The target is a type II toxin-antitoxin system PemK/MazF family toxin from Eubacteriales.

Target sequence: MVELKDGTLELTRGTVVYVRNENASGHVVNGIHPAVVIQNDIGNKYSPTVIVAFLTSKVKRLDMKTHVVLQNYDNLRVSVVKTEQMATIDKRDILSVVEKLRLEDMARVDVAVRVSLGLGVN

Starting binder sequence: QKMIVPARVLKNPSIMRRLFRNIVGDDDDDEEDDEEVDEFFSQYEAAVRSGASAAALARLFFREMRARQ

Modelled complex:
Amino acid sequence: MVELKDGTLELTRGTVVYVRNENASGHVVNGIHPAVVIQNDIGNKYSPTVIVAFLTSKVKRLDMKTHVVLQNYDNLRVSVVKTEQMATIDKRDILSVVEKLRLEDMARVDVAVRVSLGLGVN
Amino acid sequence: QKMIVPARVLKNPSIMRRLFRNIVGDDDDDEEDDEEVDEFFSQYEAAVRSGASAAALARLFFREMRARQ
Repeated sequence: MVELKDGTLELTRGTVVYVRNENASGHVVNGIHPAVVIQNDIGNKYSPTVIVAFLTSKVKRLDMKTHVVLQNYDNLRVSVVKTEQMATIDKRDILSVVEKLRLEDMARVDVAVRVSLGLGVN
Repeated sequence: QKMIVPARVLKNPSIMRRLFRNIVGDDDDDEEDDEEVDEFFSQYEAAVRSGASAAALARLFFREMRARQ
């Protein structure tokens, strides 16, 4: 079921969105791409932008510490969160909200983000 | 779980076709849509031109998306 929204989409940490990427700098594909919100919820509420990590459906390297496999979601096929591919996105470029990550998956994303940013566990 | 799409996005068949490809298709290639997908989006576009409500468009899109998953 697709639910209508009259206003701005409500975004929280762990929300999976489709974003329009109109910035064609470098090798970034101009198009619609899935991503997960990794920004804190105060920023999500008050900032005109959100920080995301991009998803891919190509499951190539299962041993990467910066990648998290997502499966068993109704509105998202098997996907990999690539936490090394972070971006700041204008909220106006968010086209839809498709899922909210389960807590166990988001916990794995949190670990992977720390790896991607060089923030050790020790 | 409910997918949420703003009314302005639902009324843009070009964006909705691209969204459909990302949800049900392979997003690493520029694959041609099959004849059934093309026919569906011809129907969808006609519904937009004839003034179908956002709610009707959402039901049409979601039913087709589910049929292909």

All structures and binding outcomes described here came from computation, and none was measured in an experiment.

## Step 1: positions 3 and 58

M3->H + A58->I was predicted to bind more weakly than the starting design, which remained the reference, the best design so far. The binder's M3, in its N-terminal strand, had made backbone hydrogen bonds with target M1 and E3 and rested against target V98. A58, in the binder's last helix, had touched target V2. A polar histidine may suit the nonpolar V98 poorly, but the variant could not be placed reliably, and neither edit could be singled out.

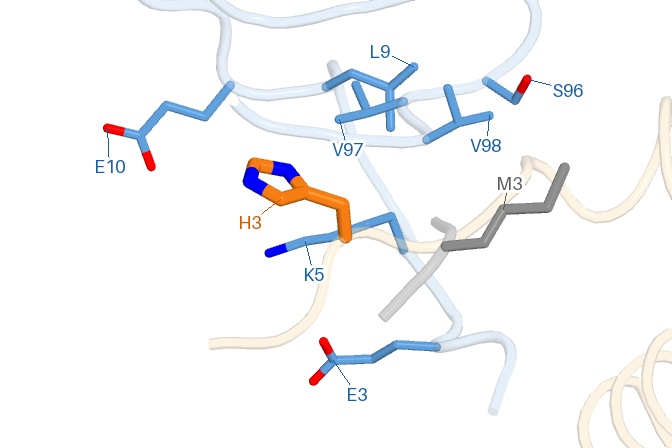
M3->H near target E3, K5 and V98, with the variant laid onto the earlier pose; in the close-ups, old side chains are gray, new ones orange and target residues blue. Throughout, dashed lines are the polar contacts of just the one model drawn; the text counts only contacts that most of the models share.

## Step 2: positions 15 and 58

I15->M + A58->M left predicted binding about the same and was not kept. In the binder's second helix, I15 had only grazed the target, whereas the flexible methionine settled against target R20 and L95. M58 touched target M1 instead of V2. Binder R8 gained a hydrogen bond to the backbone of target R92, while binder M3 lost its strand pairing, so gains and losses may have cancelled.

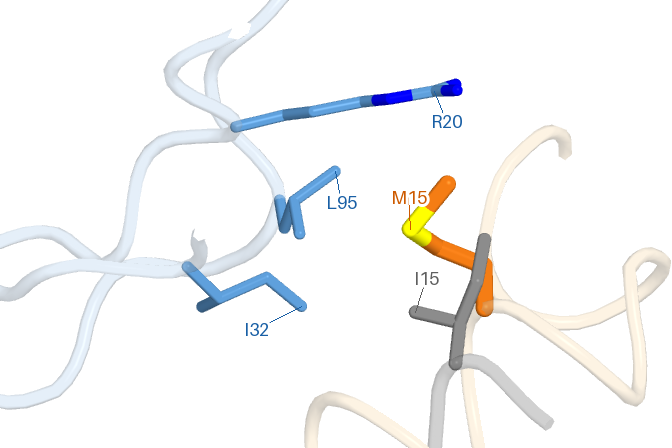
I15->M with target R20, I32 and L95.

## Step 3: positions 8 and 26

R8->N + D26->S was predicted to be tolerated, with no gain to displace the reference. The shorter asparagine gave up the faint contact of binder R8 with target R92 and I94. In the binder's acidic loop, S26 formed a backbone hydrogen bond to target R77, while binder N22 lost one to target Y18. Both original side chains had been marginal to the interface, which may explain the indifference.

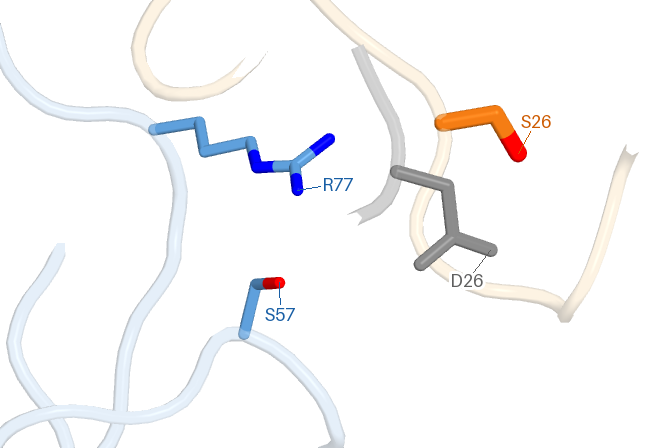
D26->S with target S57 and R77.

## Step 4: positions 10 and 66

L10->F + R66->E came out behind in the prediction and was dropped. L10, in the binder's first helix, had just brushed target L4, and R66, in the last helix, had made no lasting contact. The variant had no dependable pose, and such sparse contacts did not explain the loss.

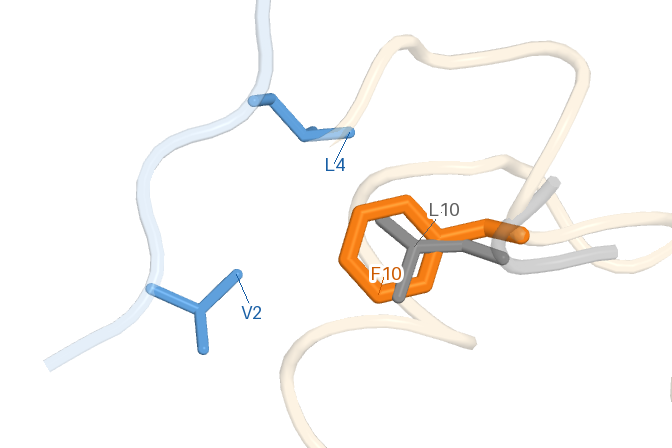
L10->F with target V2 and L4.

## Step 5: position 27

D27->L made little difference to predicted binding, and the reference stood. The binder's loop aspartate had formed a hydrogen bond with target S57 and a salt bridge with target R77, and leucine could make neither. The binder's strand also shifted, with M3 pairing with target K5 instead of M1. The loop's polar contacts seemed dispensable, perhaps because water competes well for exposed charges.

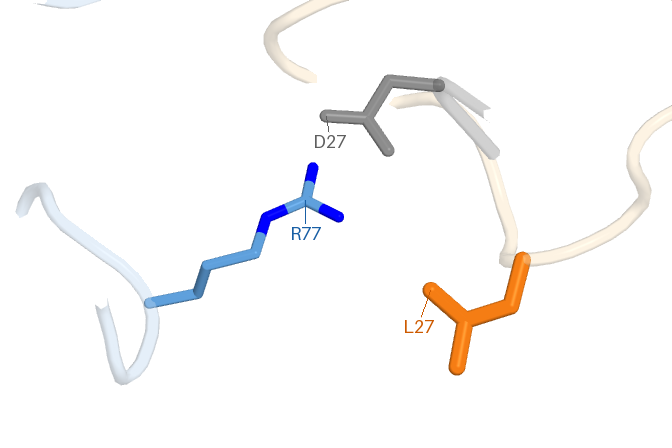
D27->L beside target R77, with the old binder laid onto the new pose.

## Step 6: position 19

L19->V was predicted to weaken binding and was discarded. From the binder's second helix, L19 had lain against the ring of target Y18, and with valine the binding pose became uncertain. Valine is also hydrophobic, but it is shorter and less comfortable in a helix, so reach or helix stability probably mattered.

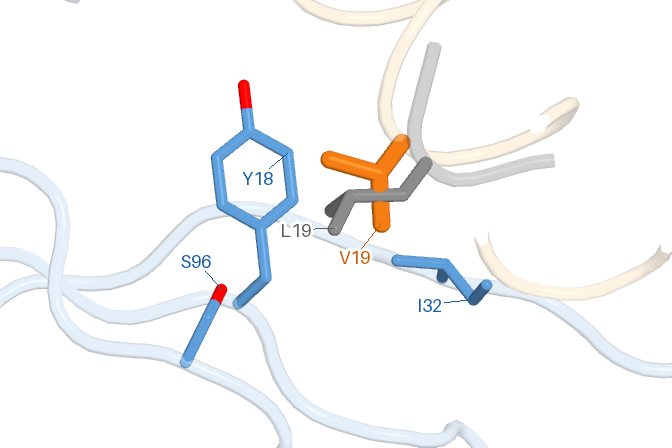
L19->V with target Y18, I32 and S96.

## Step 7: positions 18 and 55

The prediction put R18->W + A55->V behind the reference, which was retained. Binder R18 had leaned on target I32 while sitting near the like charge of target R20, and binder A55 had skimmed target L4. Removing a possible repulsion did not pay off in this pair. Either bulkier replacement might have fitted badly, but no trustworthy pose emerged to show it.

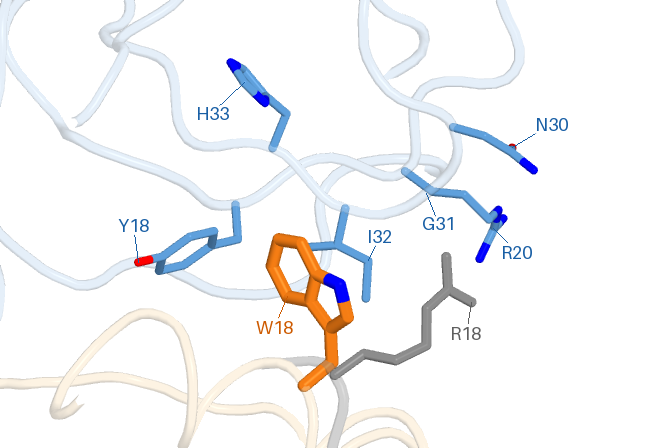
R18->W with target Y18, R20 and I32.

## Step 8: positions 1 and 15

Q1->K + I15->F was predicted to be damaging and was set aside. Binder Q1 had made a backbone hydrogen bond to target N75 and touched target E99, while binder I15 had lain at the edge of target R20, I32 and L95. Since methionine had been tolerated at 15, a rigid ring may have been harder to accommodate. With the pose unresolved, the lysine could equally have been responsible.

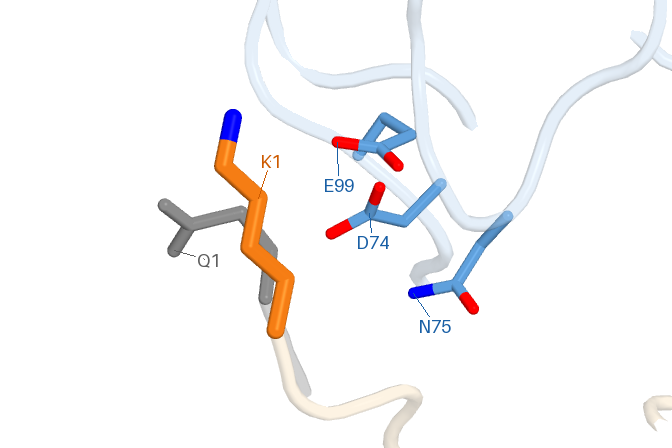
Q1->K with target D74, N75 and E99.

## Step 9: position 25

G25->N was predicted to strengthen binding and became the new reference. At the end of the binder's second helix, the glycine's backbone hydrogen bond to target R77 gave way to only a glancing contact. Farther off, binder M3 now paired with target K5 and touched target L4, and binder V5 left target V2 and E3. A similar shift had brought no gain in step 5, so the contacts did not fully explain the result. Replacing a flexible glycine may have steadied the helix end.

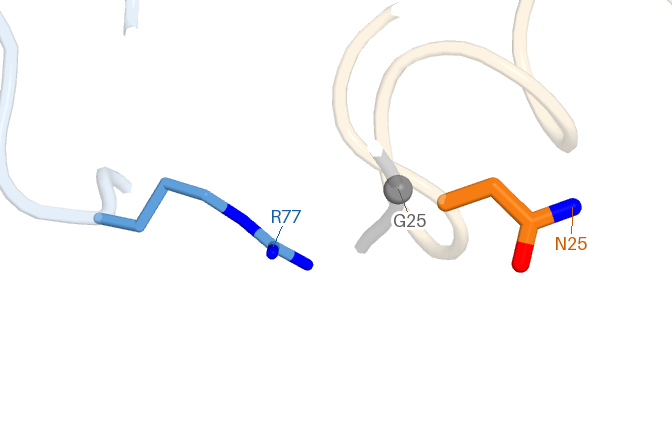
G25->N with target R77.

## Step 10: position 28

D28->V was predicted to bind more weakly, so the aspartate stayed. Neither residue at this binder loop position held a persistent target contact, though binder I23 lost a backbone hydrogen bond to target R77. Any effect was probably indirect, through the shape of the loop.

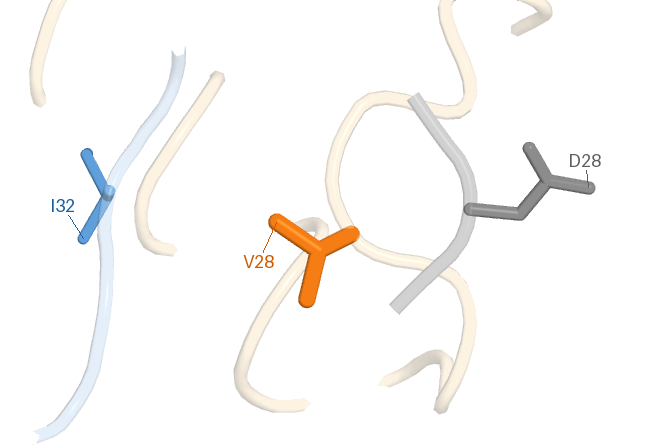
D28->V with target I32.

## Step 11: positions 19 and 54

L19->N + A54->H came out far behind in the prediction and was rejected. Binder L19 had covered target Y18, and binder A54 had sat against target D6. No reliable complex was obtained. Losing a nonpolar partner for Y18 would fit step 6, although the much larger histidine may also have crowded the target.

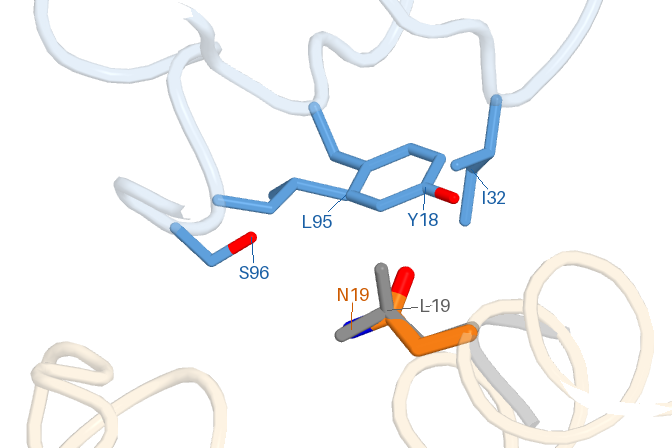
L19->N near target Y18, I32, L95 and S96, with the variant laid onto the earlier pose.

## Step 12: positions 4 and 10

I4->Y + L10->H was predicted to weaken binding greatly, and the reference was unchanged. Binder Y4 kept the isoleucine's backbone pairing with target V97 and its contact with target L9, but touched target E3 instead of G7. Binder H10 lost the leucine's contact with target D6. Binder K2 also came away from target E3 and K5, and binder M3 lost its pairing with E3. The edits apparently loosened the strand's grip, which new contacts from binder R8 and L19 did not offset.

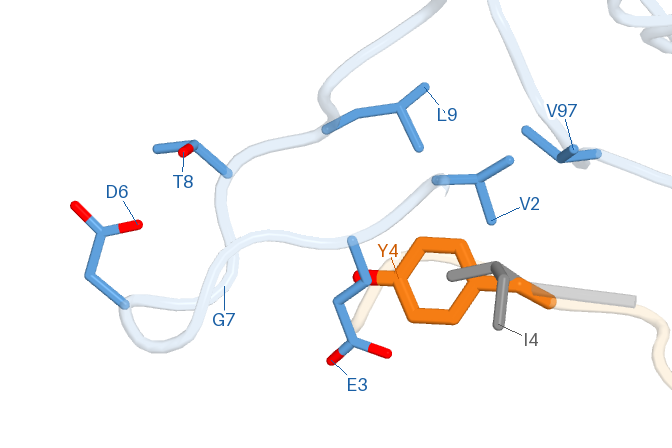
I4->Y with target E3, G7, L9 and V97.

## Step 13: positions 3 and 23

M3->I + I23->L was predicted to be advantageous and was carried forward as the reference. Binder I3 preserved the backbone bonds to target E3 and K5 and the contacts with L4 and V98, while exchanging target M1 for N75. Binder L23 stayed on target Y18 but lost the backbone bond to R77, and binder R18 lost a salt bridge to target E22. Isoleucine favors strands and leucine favors helices, so each may have suited its backbone better, though their contributions could not be separated.

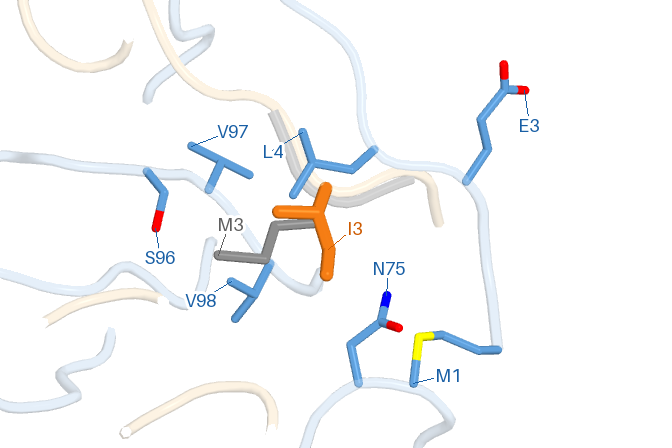
M3->I with target E3, L4, N75 and V98.

## Step 14: positions 22 and 23

With N22->A + L23->F, the binder was predicted to bind more tightly, and this variant took over as the reference. Binder A22 touched target I32 as well as Y18. Binder F23 kept Y18 and reached target V98, which binder Q1 now also touched. A small, helix-friendly alanine beside an aromatic ring plausibly gave this hydrophobic patch a closer cover, but the gain belonged to the pair.

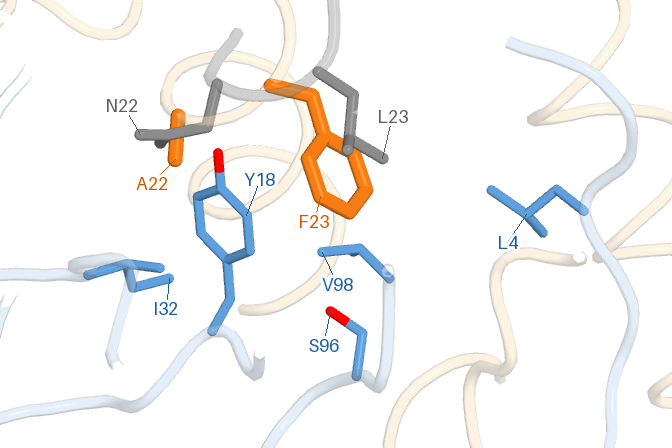
N22->A and L23->F with target Y18, I32 and V98.

## Step 15: positions 5 and 58

V5->N + A58->Y was predicted to be severely damaging and went no further. Binder V5 had nestled against target L4, with backbone bonds to target K5 and G7, and binder A58 had touched K5. The variant found no convincing pose. Asparagine is polar and a poor strand former, while tyrosine needs far more room than alanine, so either could have disturbed the target's N-terminal segment.

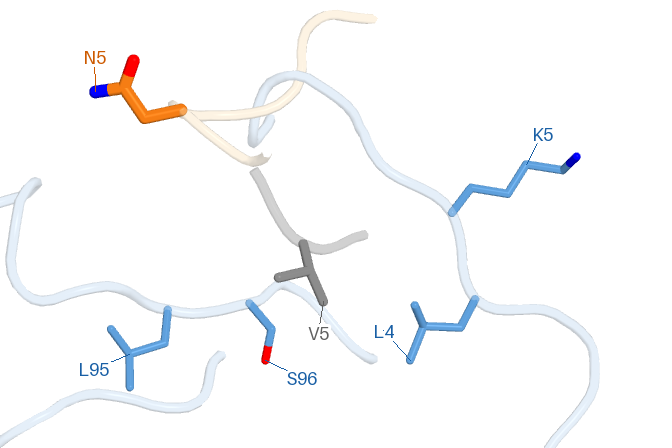
V5->N near target L4, K5, L95 and S96, with the variant laid onto the earlier pose.

## Step 16: positions 19 and 27

L19->V + D27->R came out behind the reference in the prediction and was not adopted. Binder V19 touched target L95 but no longer Y18, and binder Q1 lost target V98. Neither aspartate nor arginine at binder position 27 engaged the target consistently. Because L19->V alone had also fared worse, the shortened side chain was the likelier cause.

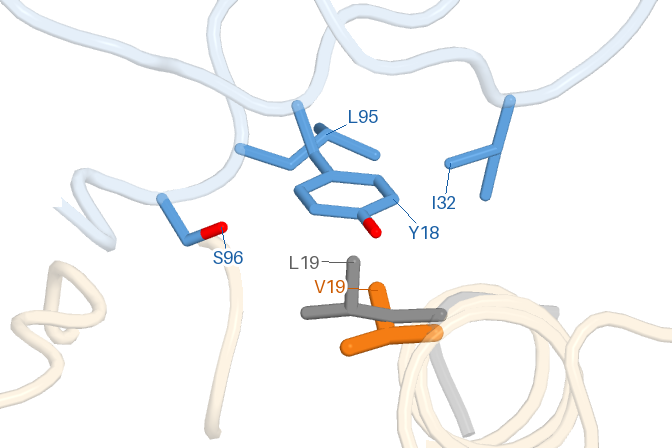
L19->V with target Y18, I32, L95 and S96.

## Step 17: positions 15 and 28

I15->L + D28->V was predicted to be roughly neutral, leaving the reference in place. Binder L15 met target L95 just as isoleucine had, while binder V28 gave up a salt bridge to target K58. Since D28->V had hurt in step 10, either its cost depended on the surrounding design or the leucine compensated.

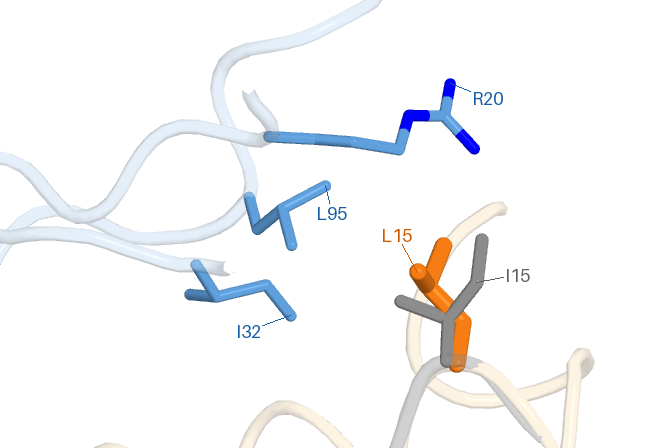
I15->L with target R20, I32 and L95.

## Step 18: positions 2 and 23

Predicted binding hardly moved with K2->P + F23->L, and neither edit was kept. Proline, just ahead of the binder's strand, retained the contacts with target E3 and K5. Binder L23 held target Y18, but both it and binder Q1 lost target V98. Unless proline made up for a loss, the ring at 23 was not essential, a caution against crediting it alone for step 14.

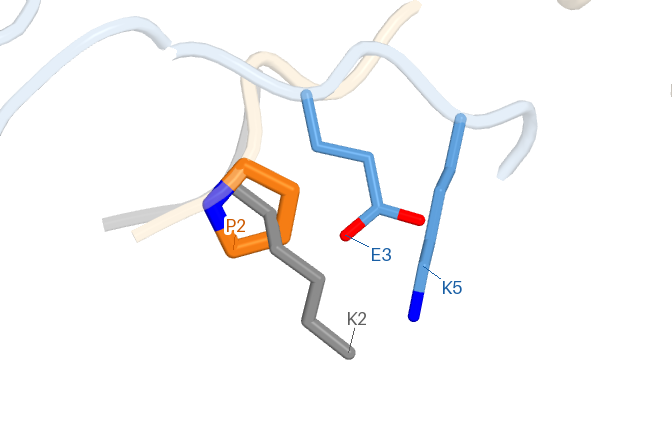
K2->P with target E3 and K5.

## Step 19: position 5

V5->I was predicted to weaken binding, so valine was retained. The binder's isoleucine made only faint contacts and lost the backbone bonds to target K5 and G7. Binder I3 also lost target L4 and its pairing with K5, and binder I4 lost target G7. A single extra carbon seemed enough to pry the paired strands apart.

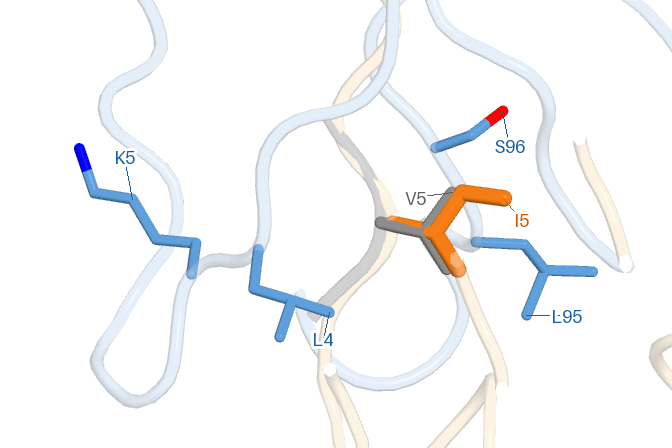
V5->I with target L4, K5, L95 and S96.

## What the target wants

The best design came from step 14. It carried M3->I + N22->A + I23->F + G25->N and was predicted to bind far more tightly than the start, with a confidently modelled interface.

Final binder sequence: QKIIVPARVLKNPSIMRRLFRAFVNDDDDDEEDDEEVDEFFSQYEAAVRSGASAAALARLFFREMRARQ

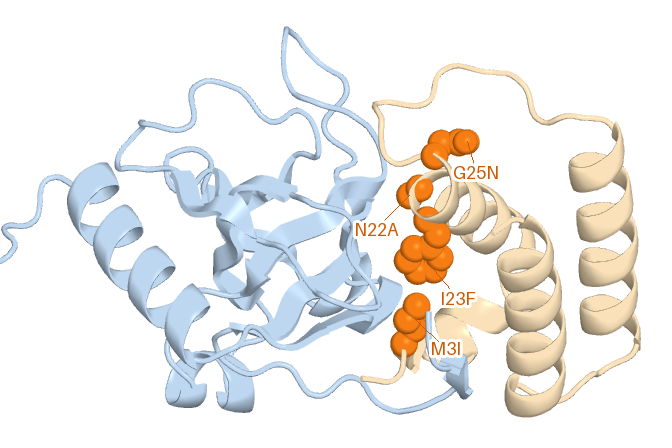
The whole final complex, with the target pale blue, the binder pale orange and the side chains that differ from the start as orange spheres.

The predictions favor a binder strand that pairs with target E3, K5 and G7 on one side and V97 on the other. Compact, branched hydrophobic residues suit it: isoleucine at binder positions 3 and 4, and valine at 5, where even isoleucine appears too large.

They also favor a nonpolar helix face over target Y18, I32, L95 and V98. That means leucine at binder position 19, alanine at 22, phenylalanine or leucine at 23, and an aliphatic residue or methionine at 15. Asparagine is preferred over glycine at 25. Individual salt bridges from the acidic loop to target R77 and K58 appear less important, although replacing binder D28 can carry a cost.

The clearest things to avoid are shortening binder L19 and enlarging V5. Polar residues in the strand or at 19, and rings at binder positions 4, 10, 15, 18, 54 or 58, also accompanied weaker predicted binding, though only in paired edits.